Design review of a minibinder against the FKBP-type domain of trigger factor

A phenylalanine on a β-strand marks this site, offering its ring to a binder beside a cluster of other aromatic side chains. The target is the FKBP-type PPIase domain of trigger factor, a ribosome-associated chaperone, from Acinetobacter baumannii. All structures and binding effects here are computed, so experiments might show something different.

Target sequence: DMQVTFDFEGSIDGEKFEGGSAEDFKLVLGSGRMIPGFEDGIIGMKAGEEKVIDVTFPEDYQAENLAGKAAQFKITVKQVEKPKLP

Starting binder, 83 residues: PSAREIRAELRREMLSNLRILERGLRGLQRSAAAGGSKHAIDAMIYFYILMIDAIIEQYPGISARLTRRLRRLKAEFEELMRQ

A model of the two together, with the target as the first chain:
């Protein structure tokens, strides 16, 4: 597992809006609990890299307008480090 | 570093993530009030909810207080999605 500090921006329909992006999230990757494909898309990225990752919402997601749909998130990795928990 | 120092740093990280999420919620609330696309807003809500769940799980036992705050924030995102 690795801890990644990243910025993200949702690019559904390519439109920017308030709350559609954020900076400096810190997550430990490798748990397998994120949306399928999200962790796989970030694993291996280095600090400074930017990538658009495709994410598919689960078919059984409660918001039926999203279930089984795809969205794109632009990810900018700022730091990769070992997790701090033993 | 000592176990105590590591836990204090992890609490600071949890708080930093929580503050980012709070700003995200306020931004989405403003977008919704301004007539923003419900599809786009709901997609971001889902992503933020998954981030909250991941944060709660990545540092088990670090802070019950911050975990409760994150769960309350998740409920606020869920309420916004219902609107």
């Amino acid at each position: 597992d690795m801890q990644v500090t990243f910025d993200f921006e949702g690019s559904i329909d390519g439109e920017k809006f308030e709350g559609g992006s954020a900076e400096d999230f810190k997550l430990v990757l490798g748990s397998g609990r994120m949306i399928p494909g999200f962790e796989d898309g970030i694993i291996g990225m280095k600090a400074g890299e930017e990538k658009v990752i495709d994410v598919t919402f689960p078919e059984d997601y409660q918001a039926e307008n999203l279930a089984g749909k795809a969205a794109q998130f632009k990810i900018t990795v700022k730091q990769v480090e070992k997790p701090k928990l033993p | 570093p000592s176990a105590r120092e590591i836990r204090a740093e992890l609490r600071r990280e949890m708080l930093s993530n929580l503050r980012i999420l709070e700003r995200g919620l306020r931004g989405l609330q403003r977008s919704a009030a301004a007539g923003g696309s419900k599809h786009a807003i709901d997609a971001m809500i889902y992503f933020y909810i998954l981030m909250i769940d991941a944060i709660i799980e990545q540092y088990p036992g670090i802070s019950a207080r911050l975990t409760r705050r994150l769960r309350r924030l998740k409920a606020e995102f869920e309420e916004l999605m219902r609107q």

In the starting model, the binder's second helix sets Met44, Tyr46, Phe47, Tyr48 and Met51 against the target's aromatic cluster. Its first helix runs from target Lys84 past Phe25 to the loop carrying Glu18 and Gly19. Each variant is compared with the reference, meaning the best design so far, which at first is the starting binder.

The binder bearing His39→Lys is predicted to stick to the target about as well as the reference. His39, on the second helix, only grazes target Ile12, Asn65 and Leu66, whereas lysine rests against Leu66. Lysine's long hydrocarbon stem can pair with a leucine, but the added contact brings no evident benefit, and histidine stays.

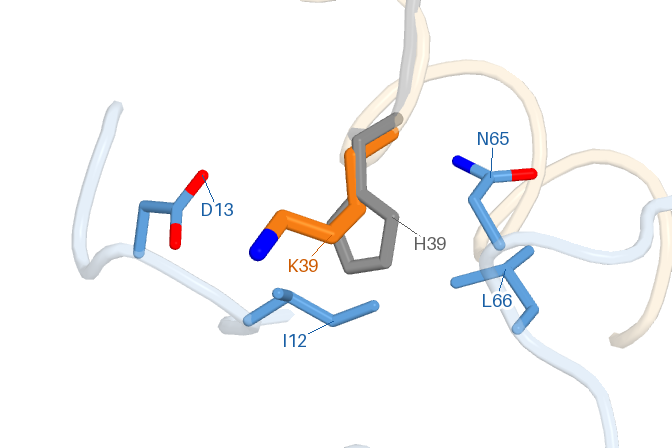
His39→Lys near target Ile12, Asn65 and Leu66, with the old side chain in gray, the new one in orange and target residues in blue. Here and below, any dashes link polar atoms that lie close in one sampled model; the discussion ignores those that don't recur across predictions.

For Glu9→Asp, the computed call is no difference. Glu9, on the first helix, lies against target Lys84 and forms a salt bridge with it. Aspartate keeps the charge but is a carbon shorter and hardly reaches the lysine. Elsewhere, binder Tyr48 gains contact with target Gly19, and binder Met51 with target Phe38. Either the bridge matters little or these gains offset its loss. Glu9 is retained.

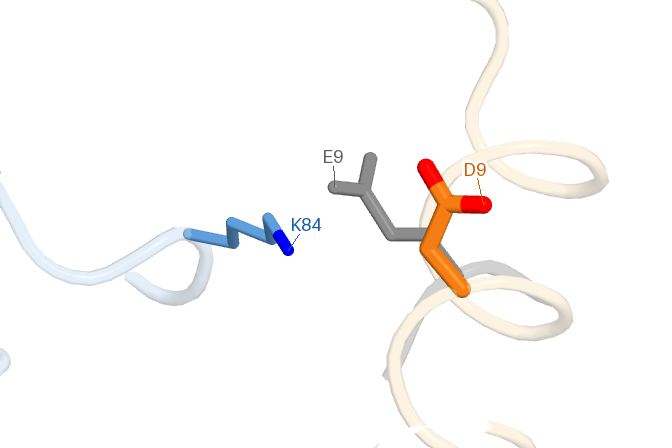
Glu9→Asp beside target Lys84.

Consider Leu21→Ile, which leaves predicted binding essentially unchanged. Both side chains sit against target Phe25 from the middle of the first helix. Isoleucine moves the branch closer to the backbone but offers similar nonpolar bulk, which appears to serve the ring equally well. The reference keeps leucine.

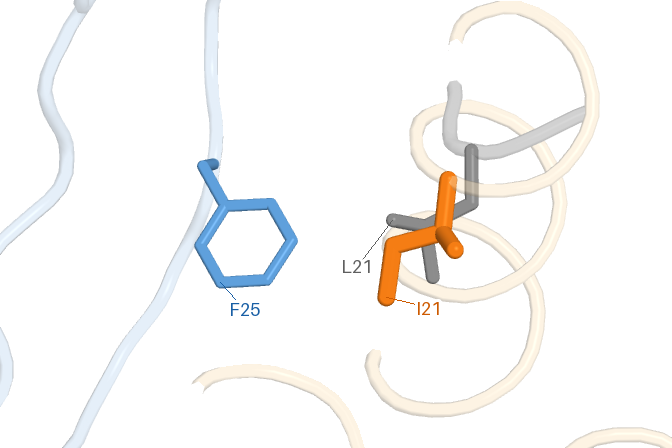
Leu21→Ile beside target Phe25.

With Met44→Gln, the binder is expected to hold the target about as well as the reference does. Met44, on the second helix, contacts target Phe8, Phe17, Gly20 and Phe73. Glutamine, similar in length but polar at its tip, keeps only Phe17 and Gly20. An amide would seem a poorer partner for aromatic rings, so the contacts leave this tolerance unexplained. Methionine stays.

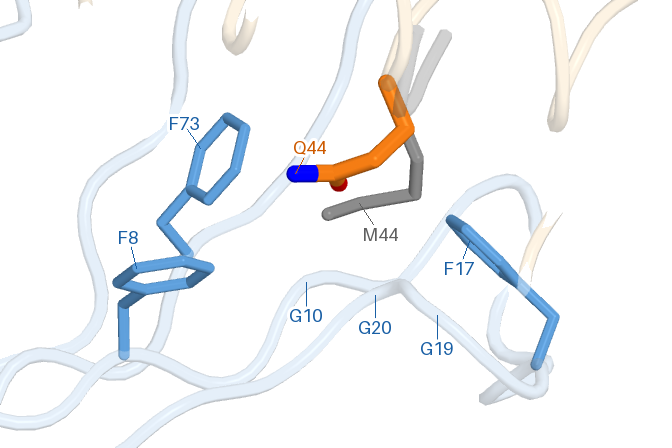
Met44→Gln among target Phe8, Phe17, Gly20 and Phe73.

The modelled call on Met81→Glu is no difference. Met81, on the third helix, brushes target Tyr61 and Ala63, while glutamate makes a hydrogen bond to Tyr61. Such a bond replaces ones that both partners could make with water, which may be why it earns so little. The substitution is not carried forward.

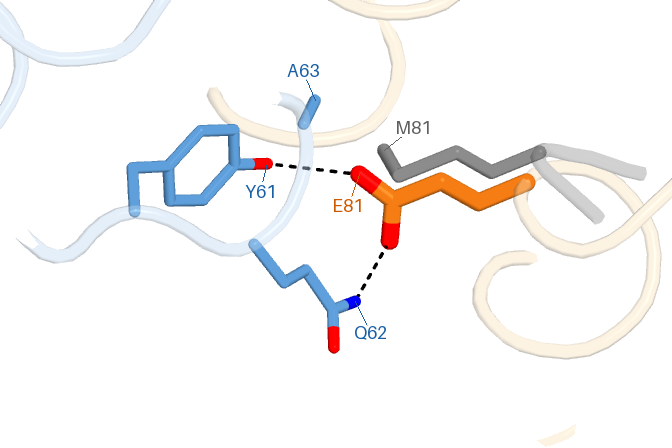
Met81→Glu near target Tyr61, Gln62 and Ala63.

Take Glu9→Ile, which does not appreciably change predicted binding. Isoleucine still leans on target Lys84 but cannot form the salt bridge, and binder Tyr48 again picks up target Gly19. Together with the aspartate variant, this suggests that a charge pair from position 9 is dispensable. The reference is unchanged.

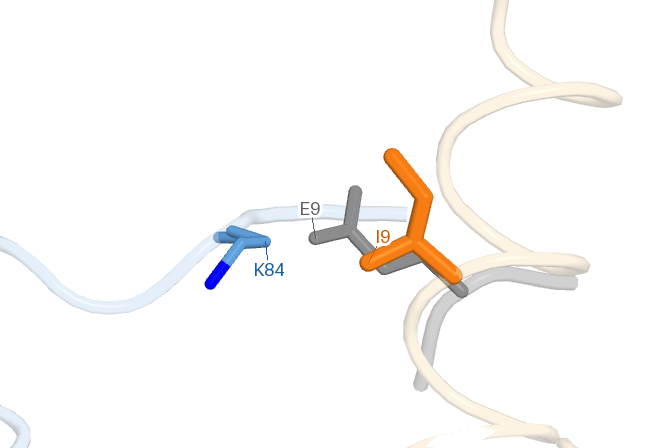
Glu9→Ile beside target Lys84.

The binder bearing Leu21→Lys is predicted to stick to the target far worse than the reference. Lysine still lies against target Phe25, but binder Asn17 loses its hydrogen bond to the backbone of target Lys26, and binder Glu13 comes close to the like-charged target Glu81. Since leucine and isoleucine are interchangeable here, the likely cause is the cost of holding a charge in a nonpolar contact, which may also unsettle the neighboring bond. Leu21 remains.

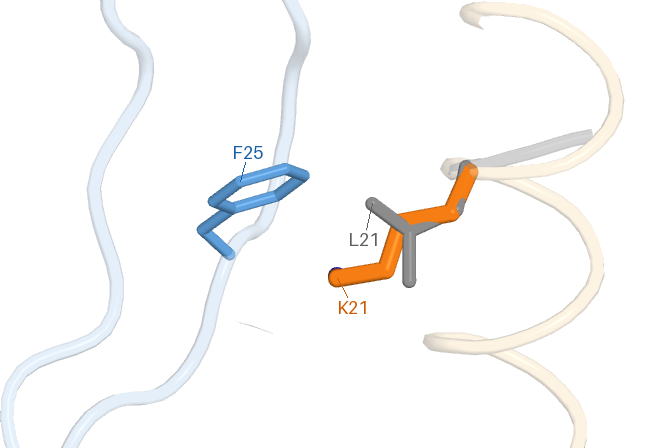
Leu21→Lys beside target Phe25.

For His39→Thr, the computed call is better. Threonine only skims target Asn65 and Leu66, and it gives up histidine's faint contact with Ile12. Elsewhere, binder Asn17 settles against target Lys26, binder Met44 leaves target Phe8, and binder Glu13 nears target Glu81, so that charge pairing alone is unlikely to explain the previous variant.

These contacts do not clearly account for the gain. As lysine made no difference here, a compact side chain may simply fit this edge of the site more easily than a larger one. The Thr39 variant becomes the reference.

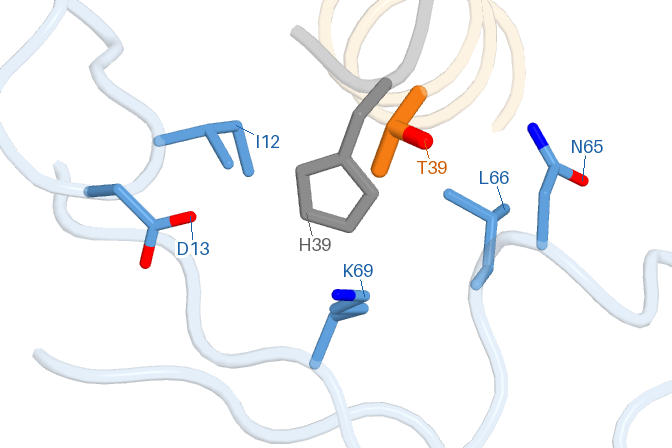
His39→Thr near target Ile12, Asn65, Leu66 and Lys69.

Turning to Met51→Leu, predicted binding stays about the same. In the new reference, Met51 on the second helix meets target Phe8 and Phe25, and leucine does likewise, suggesting that either nonpolar shape will do. Around it, binder Thr39 gains a hydrogen bond to target Asn65 and binder Met44 regains Phe8, while target Lys26 loses its packing with binder Asn17 and its backbone bond to binder Gln58. Methionine is kept.

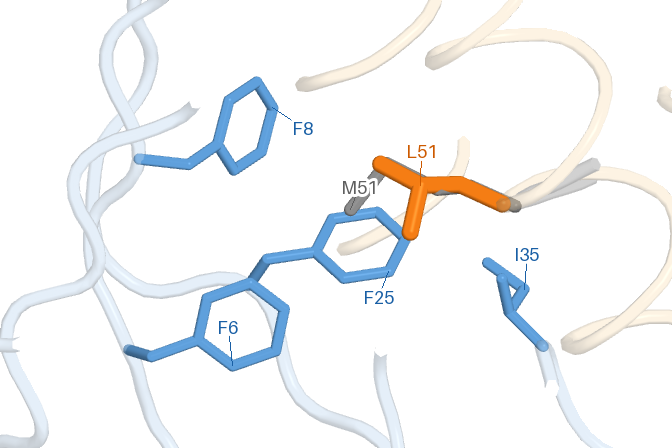
Met51→Leu among target Phe6, Phe8, Phe25 and Ile35.

A binder carrying Lys38→Arg is modelled to bind about as well as the reference. Either positive side chain, near the start of the second helix, makes only glancing contact with target Asn65. The hydrogen bond to that asparagine passes from binder Asp42 to Thr39, apparently an even trade. Lys38 stays.

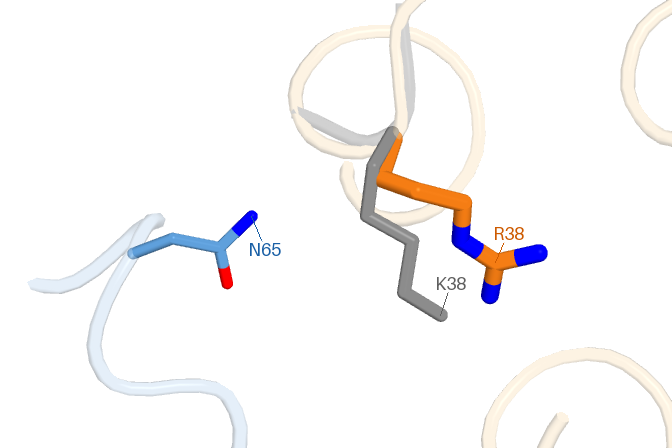
Lys38→Arg near target Asn65.

The predicted call on Gly24→Leu is better. Gly24, on the first helix, has no side chain and scarcely meets target Gly19. Leucine reaches across to both Gly19 and Ala22, although binder Asp42 loses its contact with target Leu66 and binder Phe47 its contact with target Phe8.

The leucine plausibly fills space that glycine left empty, and the small target residues opposite leave room for its bulk. Leucine also favors a helix much more than glycine does, and this variant cannot separate the two effects. Leu24 joins Thr39 in the reference.

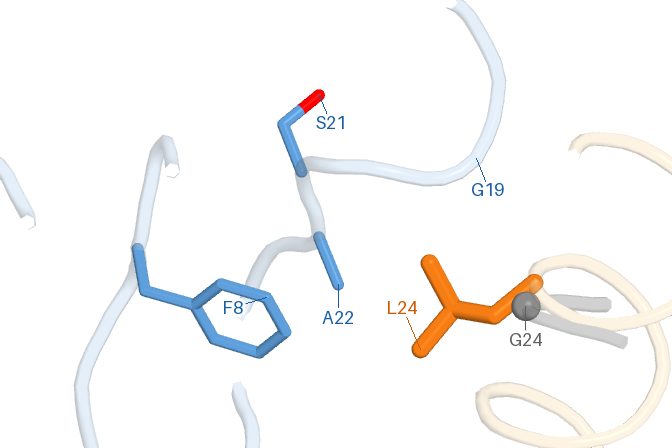
Gly24→Leu facing target Phe8, Gly19, Ser21 and Ala22.

Consider Gly27→Asn, which makes no clear difference to predicted binding. One turn further along the first helix, asparagine lies against target Glu18 and Gly19, which glycine only approaches. Replacing a glycine and adding contact is therefore not enough in itself. Perhaps a polar amide gains too little by leaving water for this loop. Gly27 is retained.

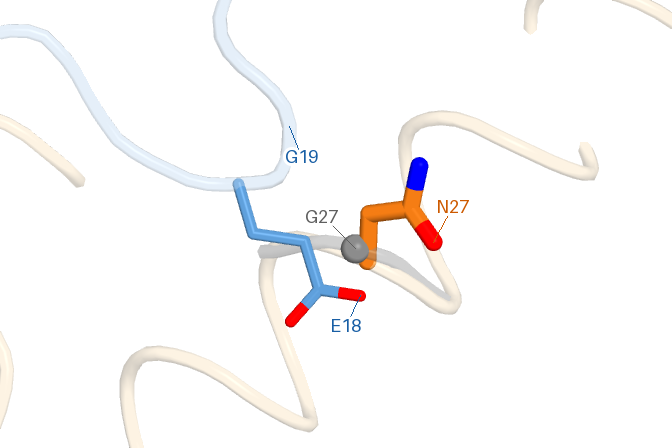
Gly27→Asn beside target Glu18 and Gly19.

The binder bearing Pro60→Arg is expected to stick about as well as the reference. Pro60, in the loop after the second helix, rests on target Leu85, while arginine finds no lasting partner. Binder Gln58 also swaps its hydrogen bond to the backbone of target Lys26 for one to target Gln3. The proline contact seems to contribute little, and the reference stands.

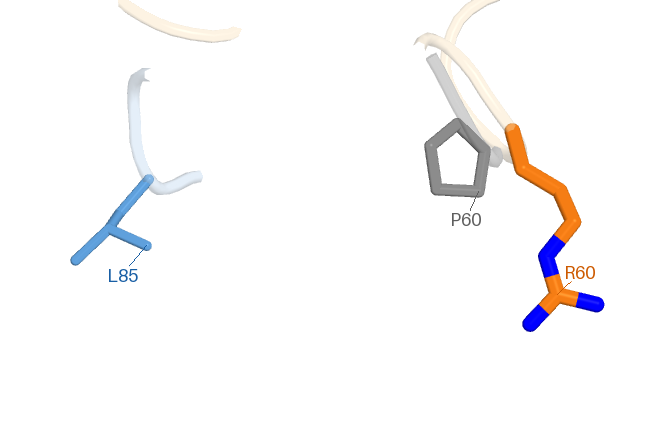
Pro60→Arg near target Leu85.

For Arg30→Lys, the computed call is no difference. Late in the first helix, both residues lie along target Glu18 and form a salt bridge with it, so either positive group appears adequate. Binder Met51 meanwhile shifts from target Phe8 to Phe38. Because the charge is preserved, the variant does not show whether the bridge is needed. Arginine stays.

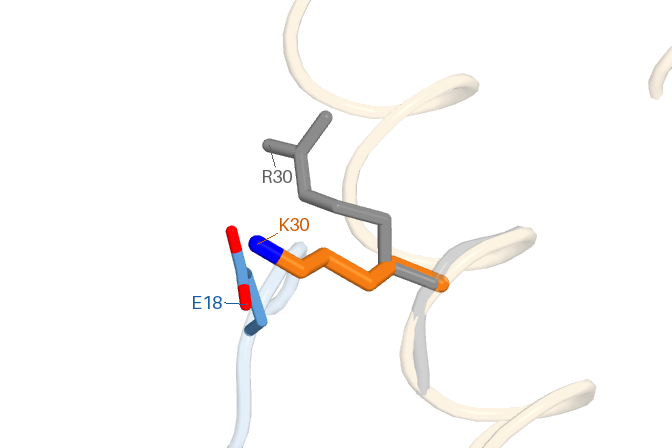
Arg30→Lys beside target Glu18.

Take Leu21→Met, which leaves modelled binding about where it was. Methionine keeps the contact with target Phe25, and nearby binder Leu24 now reaches target Phe8. Methionine is unbranched and flexible like lysine, but uncharged, which strengthens the inference that charge is what this position rejects. The reference keeps Leu21.

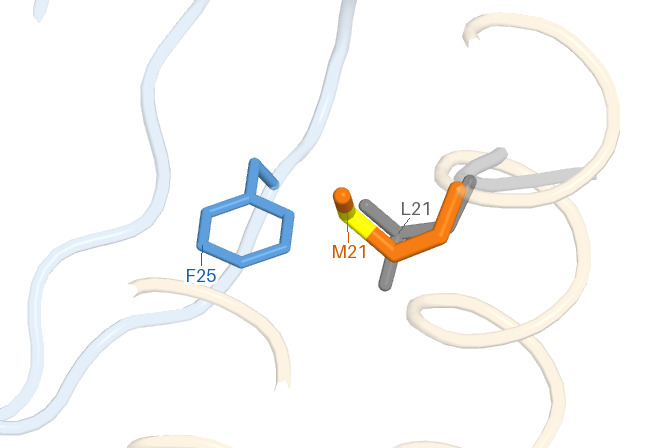
Leu21→Met beside target Phe25.

With Glu13→Tyr, the binder is predicted to hold on about as well as the reference. Glu13, on the first helix, hydrogen-bonds to target Gln3, rests on Lys26 and pairs with Lys84, but sits near the negative Glu81. Tyrosine lies against Gln3 and Lys26, shedding the favorable polar interactions along with the repulsion.

Binder Ile6 takes over target Lys84 and Leu85 from binder Leu10 and adds Pro86, while binder Gln58 loses its bond to the backbone of target Lys26. Gains and losses may roughly cancel, and Glu13 remains.

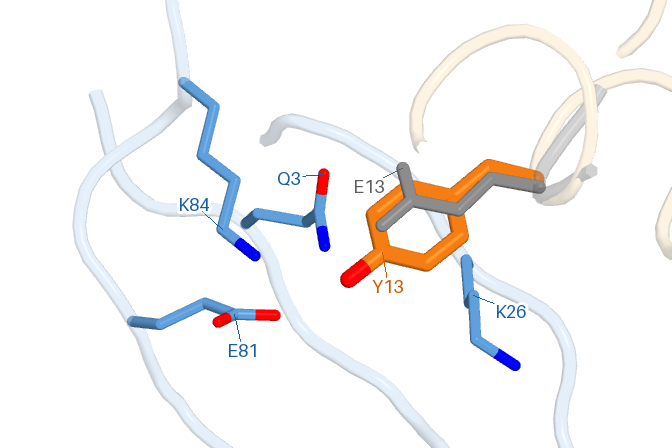
Glu13→Tyr among target Gln3, Lys26, Glu81 and Lys84.

The modelled call on Ile55→Thr is better. Ile55, on the second helix, presses against target Phe25, whereas the smaller threonine hardly reaches it. At the same time, binder Leu24 gains contact with target Phe8, and binder Met51 with target Phe6. One reading is that less bulk at position 55 lets these other side chains settle further onto the aromatic surface. Threonine shows no hydrogen bond to the target, so size is a likelier cause than polarity. Thr55 enters the reference.

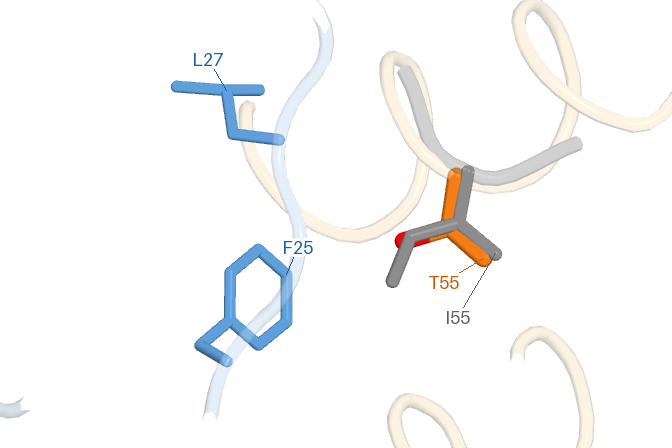
Ile55→Thr near target Phe25 and Leu27.

Turning to Glu9→Gln, predicted binding is about unchanged. In this reference Glu9 touches target Lys84 without a salt bridge, and neutral glutamine does the same. Binder Arg7 gains target Pro86, while binder Leu10 and Pro60 both let go of target Leu85. This end of the interface again seems able to rearrange at little cost, and glutamate is kept.

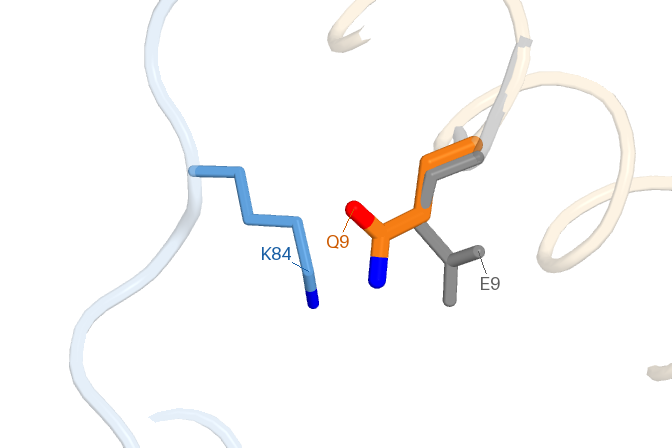
Glu9→Gln beside target Lys84.

The best design overall carries Gly24→Leu/His39→Thr/Ile55→Thr. It is predicted to bind far better than the starting binder, and its interface is modelled with confidence.

Final sequence: PSAREIRAELRREMLSNLRILERLLRGLQRSAAAGGSKTAIDAMIYFYILMIDATIEQYPGISARLTRRLRRLKAEFEELMRQ

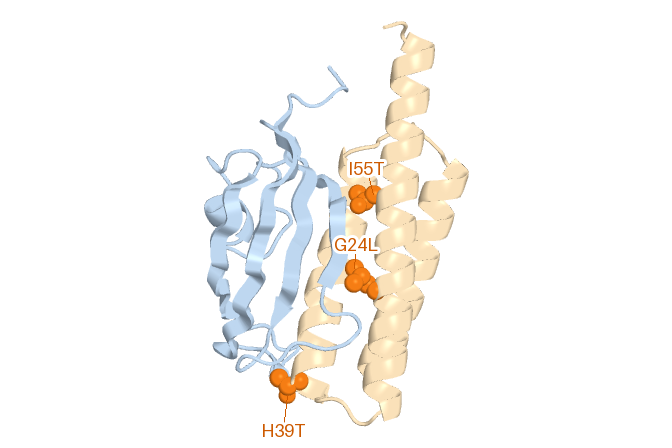
The whole final complex, with the target in pale blue, the binder in pale orange and the side chains from Gly24→Leu/His39→Thr/Ile55→Thr as orange spheres.

The predictions favor a binder that covers the target's aromatic surface with nonpolar side chains. In the best model, binder Met44, Tyr46, Phe47, Tyr48, Leu50 and Met51 form that cover, although only positions 44 and 51 were varied, accepting glutamine and leucine respectively. Around them, binder Asn17, Ser31, Tyr48 and Gln58 hydrogen-bond to the target backbone, and binder Glu13, Arg30 and Glu57 pair with target Lys84, Glu18 and Arg33. Most of these polar contacts are untested, and the substitutions tried at binder positions 9, 13, 27, 30, 38, 60 and 81 barely move predicted binding.

The clearest computed preferences are for leucine, isoleucine or methionine at binder position 21 against target Phe25, and for leucine over glycine at position 24 opposite target Gly19 and Ala22. A compact threonine is favored at both 39 and 55, where it makes only light contact. The predictions argue against assuming that more contact is always better, against extra bulk at position 55 and, most strongly, against a charged side chain such as lysine at position 21.